Client: A glutamate on a helix of my target, a Bacillaceae dinitrogenase iron-molybdenum cofactor biosynthesis domain-containing protein, is ringed by my nanobody's CDR2.

The target is: MIIAMVLGEKETIVPIIEGKVIRLYDVKSGDVQDFENPALKVDTGKRGAVIKWLNERGVHILCSPPSMLCELSYETAKQANFRYYRVQKNTPFFSVKQELASNQLELTEALPKNEIEPSLIPKVSK

The starting nanobody is: QWQLVESGGGLVQAGGSLRLSCTASGFTFSKLIMGWYRQTAGNEREWVAAIQIHDRTAYADSVKGRFTISRDNAKNTVYLQMNSLKPEDTAVYYCAAVALPPSNLFEYEVYWGQGTPVTVSS

This is the structural model for those sequences.
Amino acid sequence: MIIAMVLGEKETIVPIIEGKVIRLYDVKSGDVQDFENPALKVDTGKRGAVIKWLNERGVHILCSPPSMLCELSYETAKQANFRYYRVQKNTPFFSVKQELASNQLELTEALPKNEIEPSLIPKVSK
Amino acid sequence: QWQLVESGGGLVQAGGSLRLSCTASGFTFSKLIMGWYRQTAGNEREWVAAIQIHDRTAYADSVKGRFTISRDNAKNTVYLQMNSLKPEDTAVYYCAAVALPPSNLFEYEVYWGQGTPVTVSS
């Protein structure tokens, strides 16, 4: 089971647009692989770019603080059958490992509406 | 296959009210973000209001308190109620739909109506 997450300072779990590193954590082996966050490579659709990047790698479990996904990227994730471990923003990665090992995180298929960010809309268009 | 049809524009006196409608077809309407934009001659289209998939609304500062966006998913229709109209609200008003098309679930597209003119006389 591989879980994806975006990391901020001191290896804390942050929303997609707030971190420079995406981590793939293999729960069985304990191995981690770190990549540059794909959201850094695009100007628009940052959350969707991460969902696409994960889908291409067969990764469909996301460690999700509030504001991880917006309304549009959440629809993309649903179509790709994503599931979630919900955490608080800035939860340390080592805490997530401990909670997984002690079976204290629940895997869900849905996120609460109040944790989904409004999608950005162009202020000006041609 | 996609269609957005605005209606309800016209001539109105300053201080008056007008209700715009936009009917969408060829979409799963409940999964759309809907918006209204307006355009005066020689300028870019400016955003006016939006309603998110989960019905949260947002407005440009110039229209807050006067305009209300709403939607009726059963009728595939978004509305813009415009109250306390001013001459500076004179523009062509465009309905916009923001959707993830079936052919590209990772990149949203913006779809436009043809516009409905609104003239506010002093």
């Amino acid at each position: 089971m591989i879980i994806a997450m975006v990391l901020g300072e001191k290896e804390t779990i942050v929303p997609i647009i707030e971190g420079k590193v995406i981590r793939l954590y293999d729960v069985k082996s304990g191995d981690v692989q770190d990549f540059e966050n794909p959201a850094l490579k695009v100007d628009t659709g940052k959350r969707g770019a991460v969902i696409k990047w994960l889908n291409e790698r067969g990764v469909h479990i996301l460690c999700s603080p509030p504001s991880m996904l917006c309304e549009l990227s959440y629809e993309t994730a649903k179509q790709a059958n994503f599931r979630y471990y919900r955490v608080q923003k800035n939860t340390p990665f080592f805490s997530v490992k401990q909670e997984l090992a002690s079976n204290q995180l629940e895997l869900t298929e849905a996120l609460p509406k109040n944790e989904i960010e409004p999608s950005l809309i162009p202020k000006v268009s041609k | 296959q996609w269609q957005l049809v605005e209606s309800g524009g016209g001539l109105v006196q300053a201080g008056g009210s007008l209700r715009l409608s936009c009917t969408a077809s060829g979409f799963t309407f409940s999964k759309l973000i809907m918006g209204w934009y307006r355009q005066t001659a020689g300028n870019e289209r400016e955003w006016v209001a939006a309603i998110q998939i989960h019905d949260r609304t947002a407005y440009a500062d110039s229209v807050k308190g006067r305009f209300t966006i709403s939607r009726d998913n059963a009728k595939n229709t978004v509305y813009l109620q415009m109250n306390s109209l001013k001459p500076e609200d004179t523009a062509v008003y465009y309905c916009a739909a923001v959707a993830l098309p079936p052919s590209n679930l990772f990149e949203y597209e913006v779809y436009w109506g043809q516009g409905t003119p609104v003239t506010v006389s002093s």

Consultant: That is target E71, numbering each chain sequentially rather than by an antibody scheme. Binder CDR3 lies against the target's helices, and the framework meets its C-terminal tail. All structures and outcomes here are computed, not measured.

Client: What about binder F106D? That CDR3 phenylalanine rests on target I51, K52, N55 and T76.

Consultant: It ranks worse, so the start remains our reference, the best design so far. The variant cannot be placed reliably; a short, charged side chain may cover this helical patch poorly.

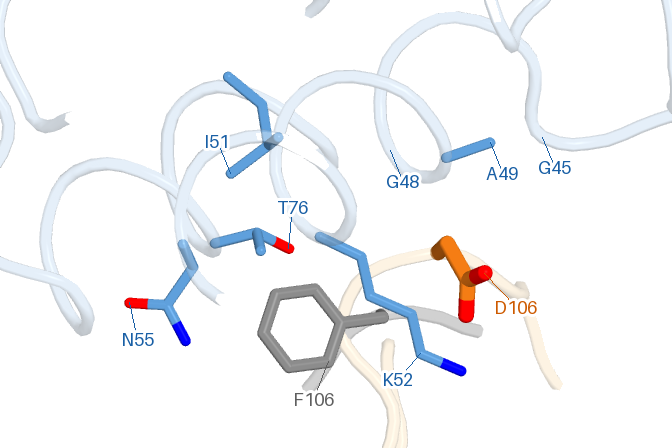
F106D overlaid on the earlier pose near target I51, K52, N55 and T76, with the old side chain gray, the new orange and target residues blue. In every panel, a dashed line is a polar contact in that particular model; the text counts only contacts that most of the models share.

Client: And H54F in CDR2? Histidine touches target E71 and K113, hydrogen bonding to E71 through both backbone and side chain.

Consultant: A large predicted gain makes this the reference. Phenylalanine keeps the backbone bond and both contacts while adding target Y74 and I116. The extra nonpolar packing probably outweighs the lost side-chain bond.

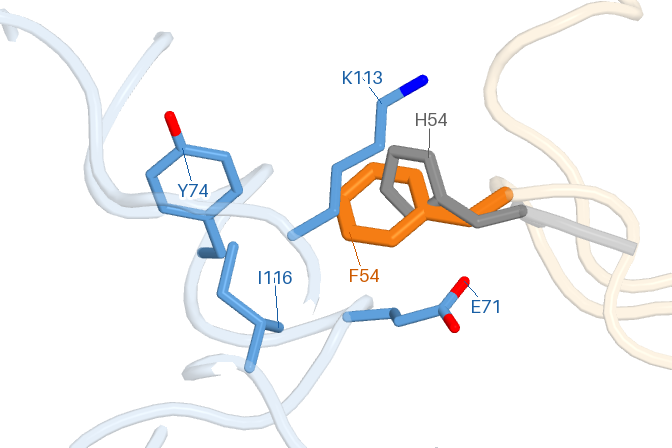
H54F beside target E71, Y74, K113 and I116.

Client: What if F54Q replaces the ring touching those four residues?

Consultant: That is computed to be unfavorable. Glutamine retains target E71 and K113 but loses Y74 and I116, which suggests those two contacts matter.

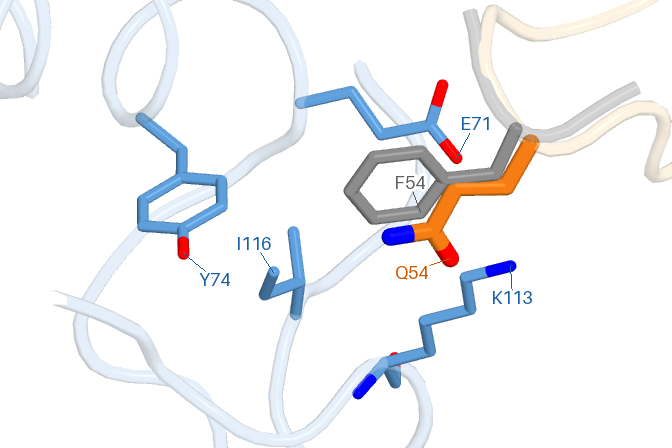
F54Q beside target E71, Y74, K113 and I116.

Client: Back at the ring on target I51, K52, N55 and T76, how does F106Q fare?

Consultant: It is predicted to be neutral, and F106 stays. Glutamine only grazes target K52, so the contacts don't explain why it is tolerated.

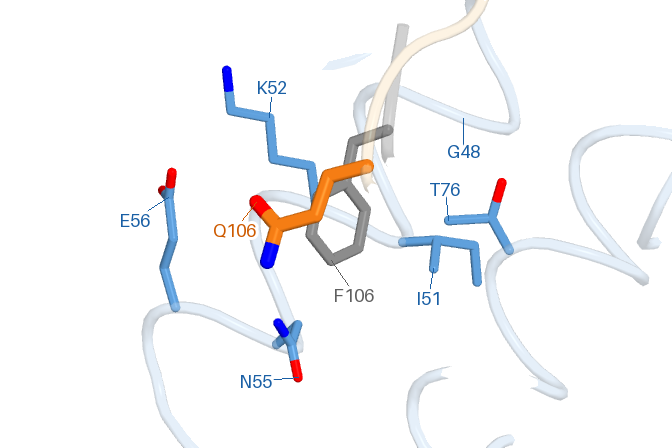
F106Q near target I51, K52, N55 and T76.

Client: And L105I in CDR3, where leucine's backbone hydrogen bonds to target T76?

Consultant: This variant ranks better and becomes the reference. Isoleucine keeps that bond and touches target Q79, while binder L100 meets target L72. Branching nearer the backbone may seat this version of the loop more snugly.

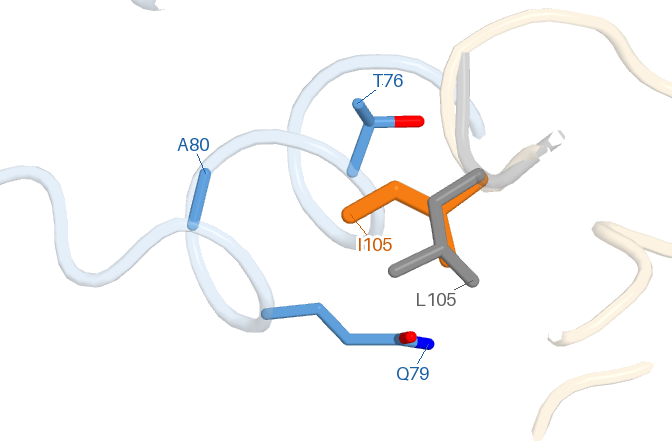
L105I near target T76, Q79 and A80.

Client: Now I53T, F54K, F106W and Y108F together? Binder I53 and F54 hold target E71, F106 covers the patch around target I51, and Y108 touches target L72.

Consultant: The set ranks far worse, with no dependable pose. Losing the F54 ring is a plausible cause, but no substitution is isolated.

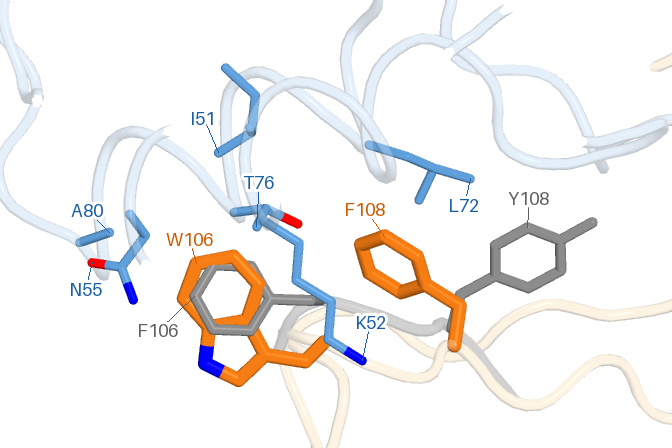
F106W and Y108F near target I51, K52, N55, L72 and T76.

Client: What about K31R, I53L, L100V and Y108F? K31, in CDR1, pairs with target E75, I53 holds E71, L100 touches L72, E75 and T76, and Y108 meets L72.

Consultant: They bring a large predicted loss. The E75 salt bridge survives, but binder L53 lacks the backbone bond to E71, V100 makes only glancing contact, and the framework lets go of target V124 and S125. Any of these could contribute.

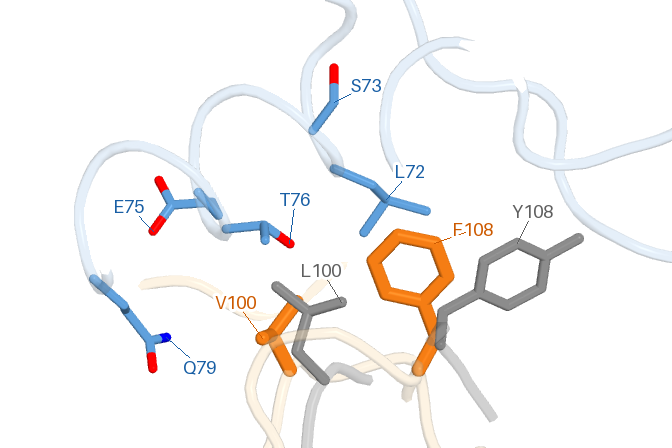
L100V and Y108F near target L72, E75, T76 and Q79.

Client: And Y108I alone, replacing the CDR3 tyrosine on target L72?

Consultant: It is predicted to be harmless, though the reference keeps tyrosine. Isoleucine still reaches L72, while binder V98 no longer does. An aromatic ring seems dispensable here.

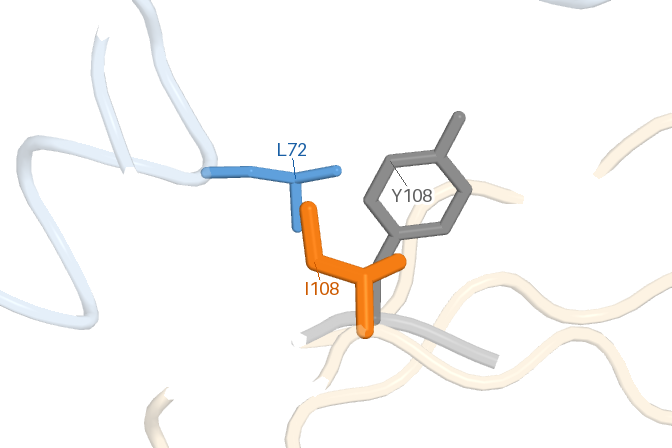
Y108I beside target L72.

Client: How about L100Y in CDR3? Leucine lies against target L72, E75 and T76.

Consultant: That is predicted to be deleterious. Tyrosine keeps L72 and hydrogen bonds to T76, but the packing on E75 and T76 goes. A long, flat ring may fit this surface less well than leucine.

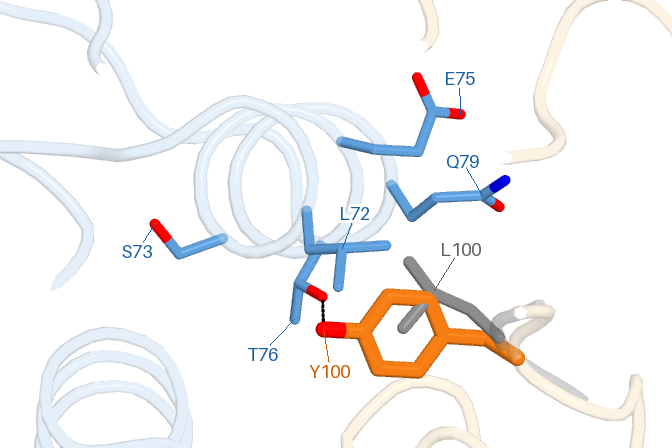
L100Y near target L72, E75 and T76.

Client: What of A99G, P101S, I105L and Y108V, all in CDR3? A99 and P101 have no lasting target contact, I105 meets target T76 and Q79, and Y108 meets L72.

Consultant: Together they are predicted to be beneficial, and all four enter the reference. G99 brushes target L72, S101 has no regular partner, L105 bonds to and rests on T76, and V108 keeps L72. The contacts don't explain the gain. Loop shape might, but no single substitution can take credit.

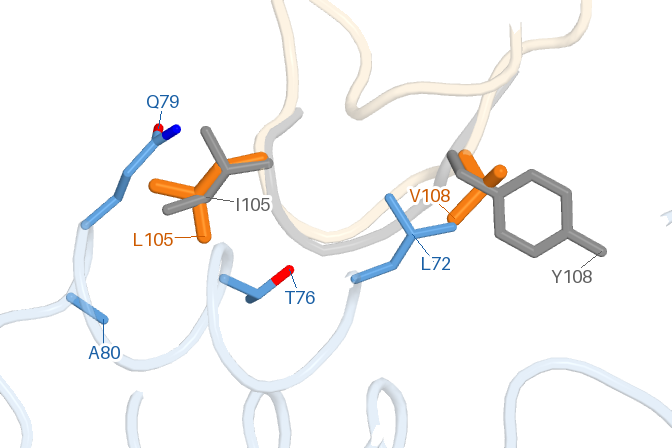
I105L and Y108V near target L72, T76 and Q79.

Client: And I53R in CDR2? Isoleucine lies against target E71 and bonds to it through the backbone.

Consultant: It is computed to be strongly unfavorable. Arginine keeps the backbone bond and adds a salt bridge to target E75, but its packing on E71 is gone, and binder F54 loses target Y74. The charge pair apparently cannot repay that packing.

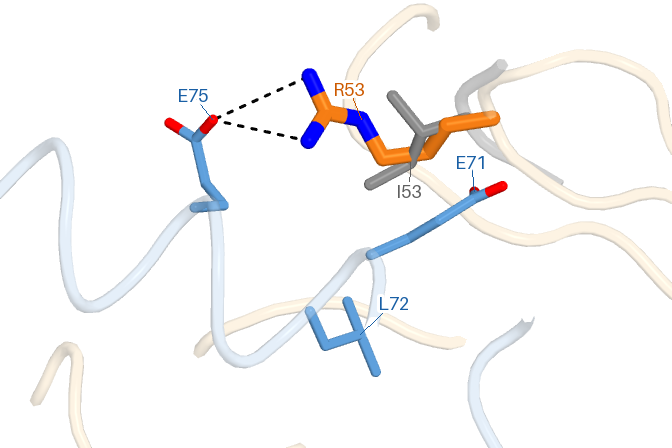
I53R near target E71, L72 and E75.

Client: What about I33L, G99Y, L100F and F106Q? I33, in CDR1, touches target L72 and I121, G99 brushes L72, L100 meets E75 and T76, and F106 covers the I51 patch.

Consultant: This variant ranks far worse. L33 keeps only I121, Y99 finds no stable contact, F100 moves to target G48, and Q106 skims target T44. Binder L105 also loses its T76 bond, suggesting that the combination displaces CDR3.

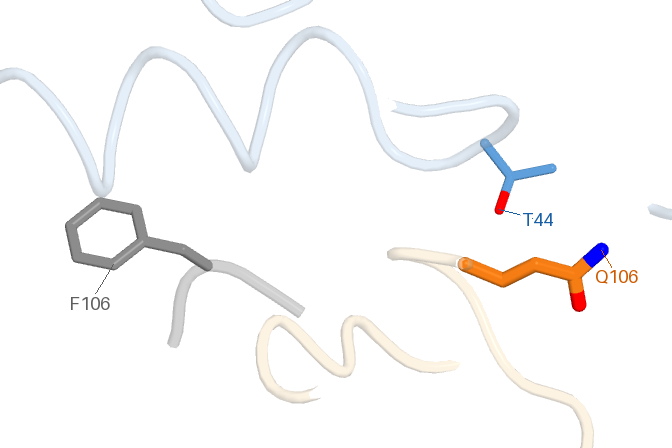
F106Q near target T44, with the old binder overlaid on the new pose.

Client: And L105P? Leucine both touches target T76 and bonds to it through the backbone.

Consultant: It ranks about the same, so leucine stays. Proline preserves the bond and leans on target Q79 instead. Since proline has no backbone NH, the bond presumably uses the carbonyl, which any residue can offer.

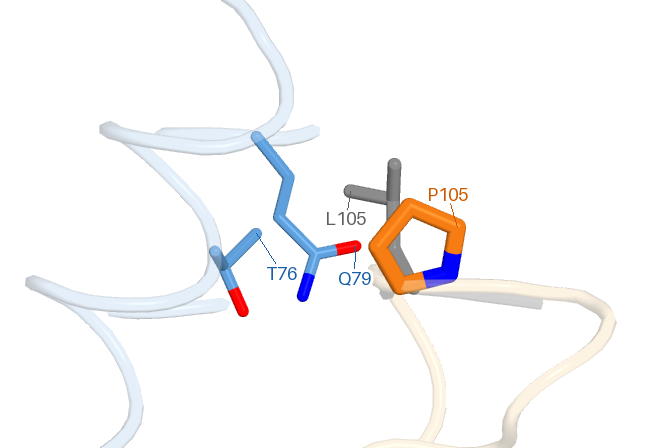
L105P near target T76 and Q79.

Client: How does F106N do in place of the ring on target I51, K52, N55 and T76?

Consultant: It is predicted to be harmful. Asparagine sits on target A49 instead, binder K31 loses its E75 salt bridge, and L105 loses its T76 bond. Aspartate and asparagine are both shorter than the tolerated glutamine, so reach may matter.

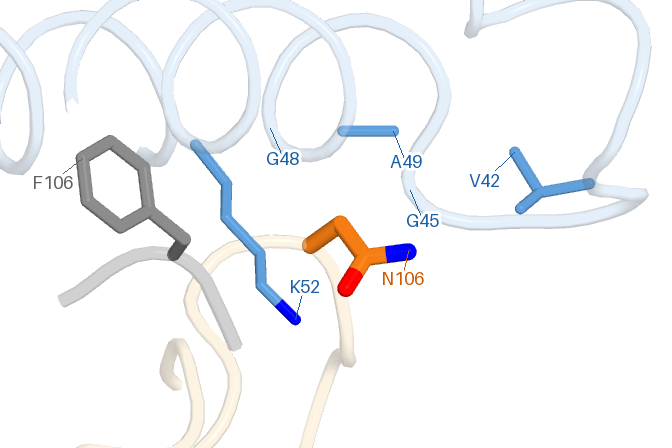
F106N near target G48, A49 and K52, with the old binder overlaid on the new pose.

Client: What about Q52S in CDR2? Glutamine touches target E71 and P118 and hydrogen bonds to the S119 backbone.

Consultant: The result is a predicted loss. Serine bonds to E71 but gives up P118 and S119, probably because it is too short to bridge helix and tail.

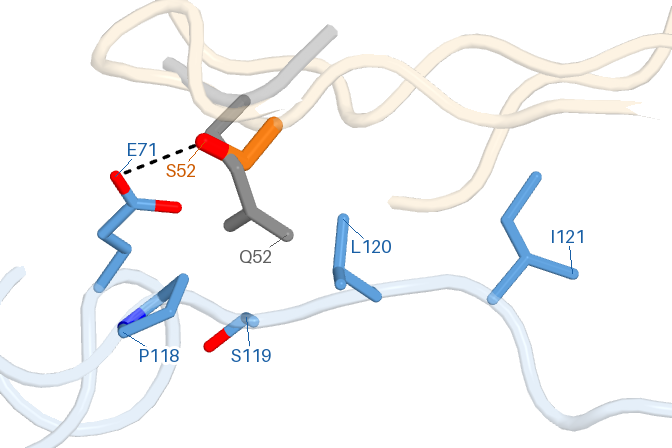
Q52S near target E71, P118, S119 and I121.

Client: And Q52R, at that same bridge from target E71 to P118 and S119?

Consultant: It ranks far worse. Arginine keeps those contacts and adds target I121 and a salt bridge to E71, yet binder I53 and F54 both lose their backbone bonds to E71. It may draw the glutamate away from them.

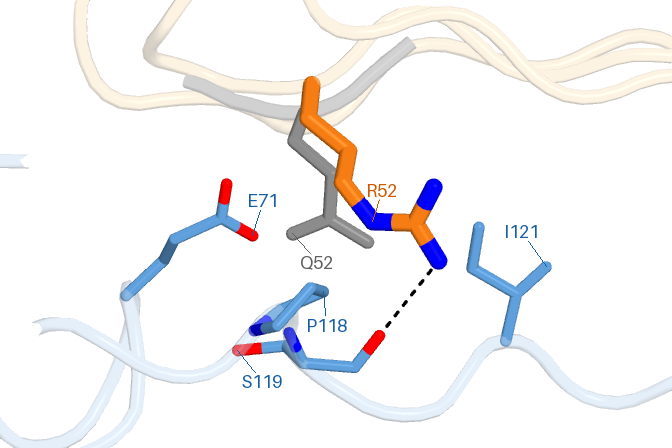
Q52R near target E71, P118, S119 and I121.

Client: Which design is best overall?

Consultant: The one carrying H54F, A99G, P101S and Y108V, with leucine back at 105. It ranks far better than the start, and its interface is confidently predicted.

Its sequence is: QWQLVESGGGLVQAGGSLRLSCTASGFTFSKLIMGWYRQTAGNEREWVAAIQIFDRTAYADSVKGRFTISRDNAKNTVYLQMNSLKPEDTAVYYCAAVGLSPSNLFEVEVYWGQGTPVTVSS

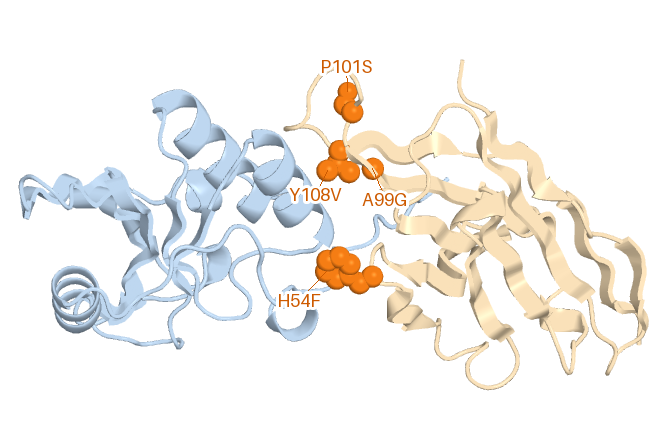
The final complex, with the target pale blue, the binder pale orange and side chains that differ from the start as orange spheres.

Client: So what does this target want from a binder?

Consultant: The predictions favor a CDR2 that holds target E71 through the backbones of positions 53 and 54. They prefer isoleucine at 53, phenylalanine at 54 reaching target Y74 and I116, and glutamine at 52 bridging to the tail. Binder K31 and R56 supply modelled salt bridges, and I33, Y37 and W47 line the tail, though none is varied alone.

In CDR3 they favor leucine over tyrosine at 100, a backbone bond from 105 to target T76, and phenylalanine or glutamine at 106, while an aliphatic side chain suffices at 108. They disfavor short polar residues at 52 and 106, and arginine at 52 or 53, where a new salt bridge comes at the cost of existing bonds or packing.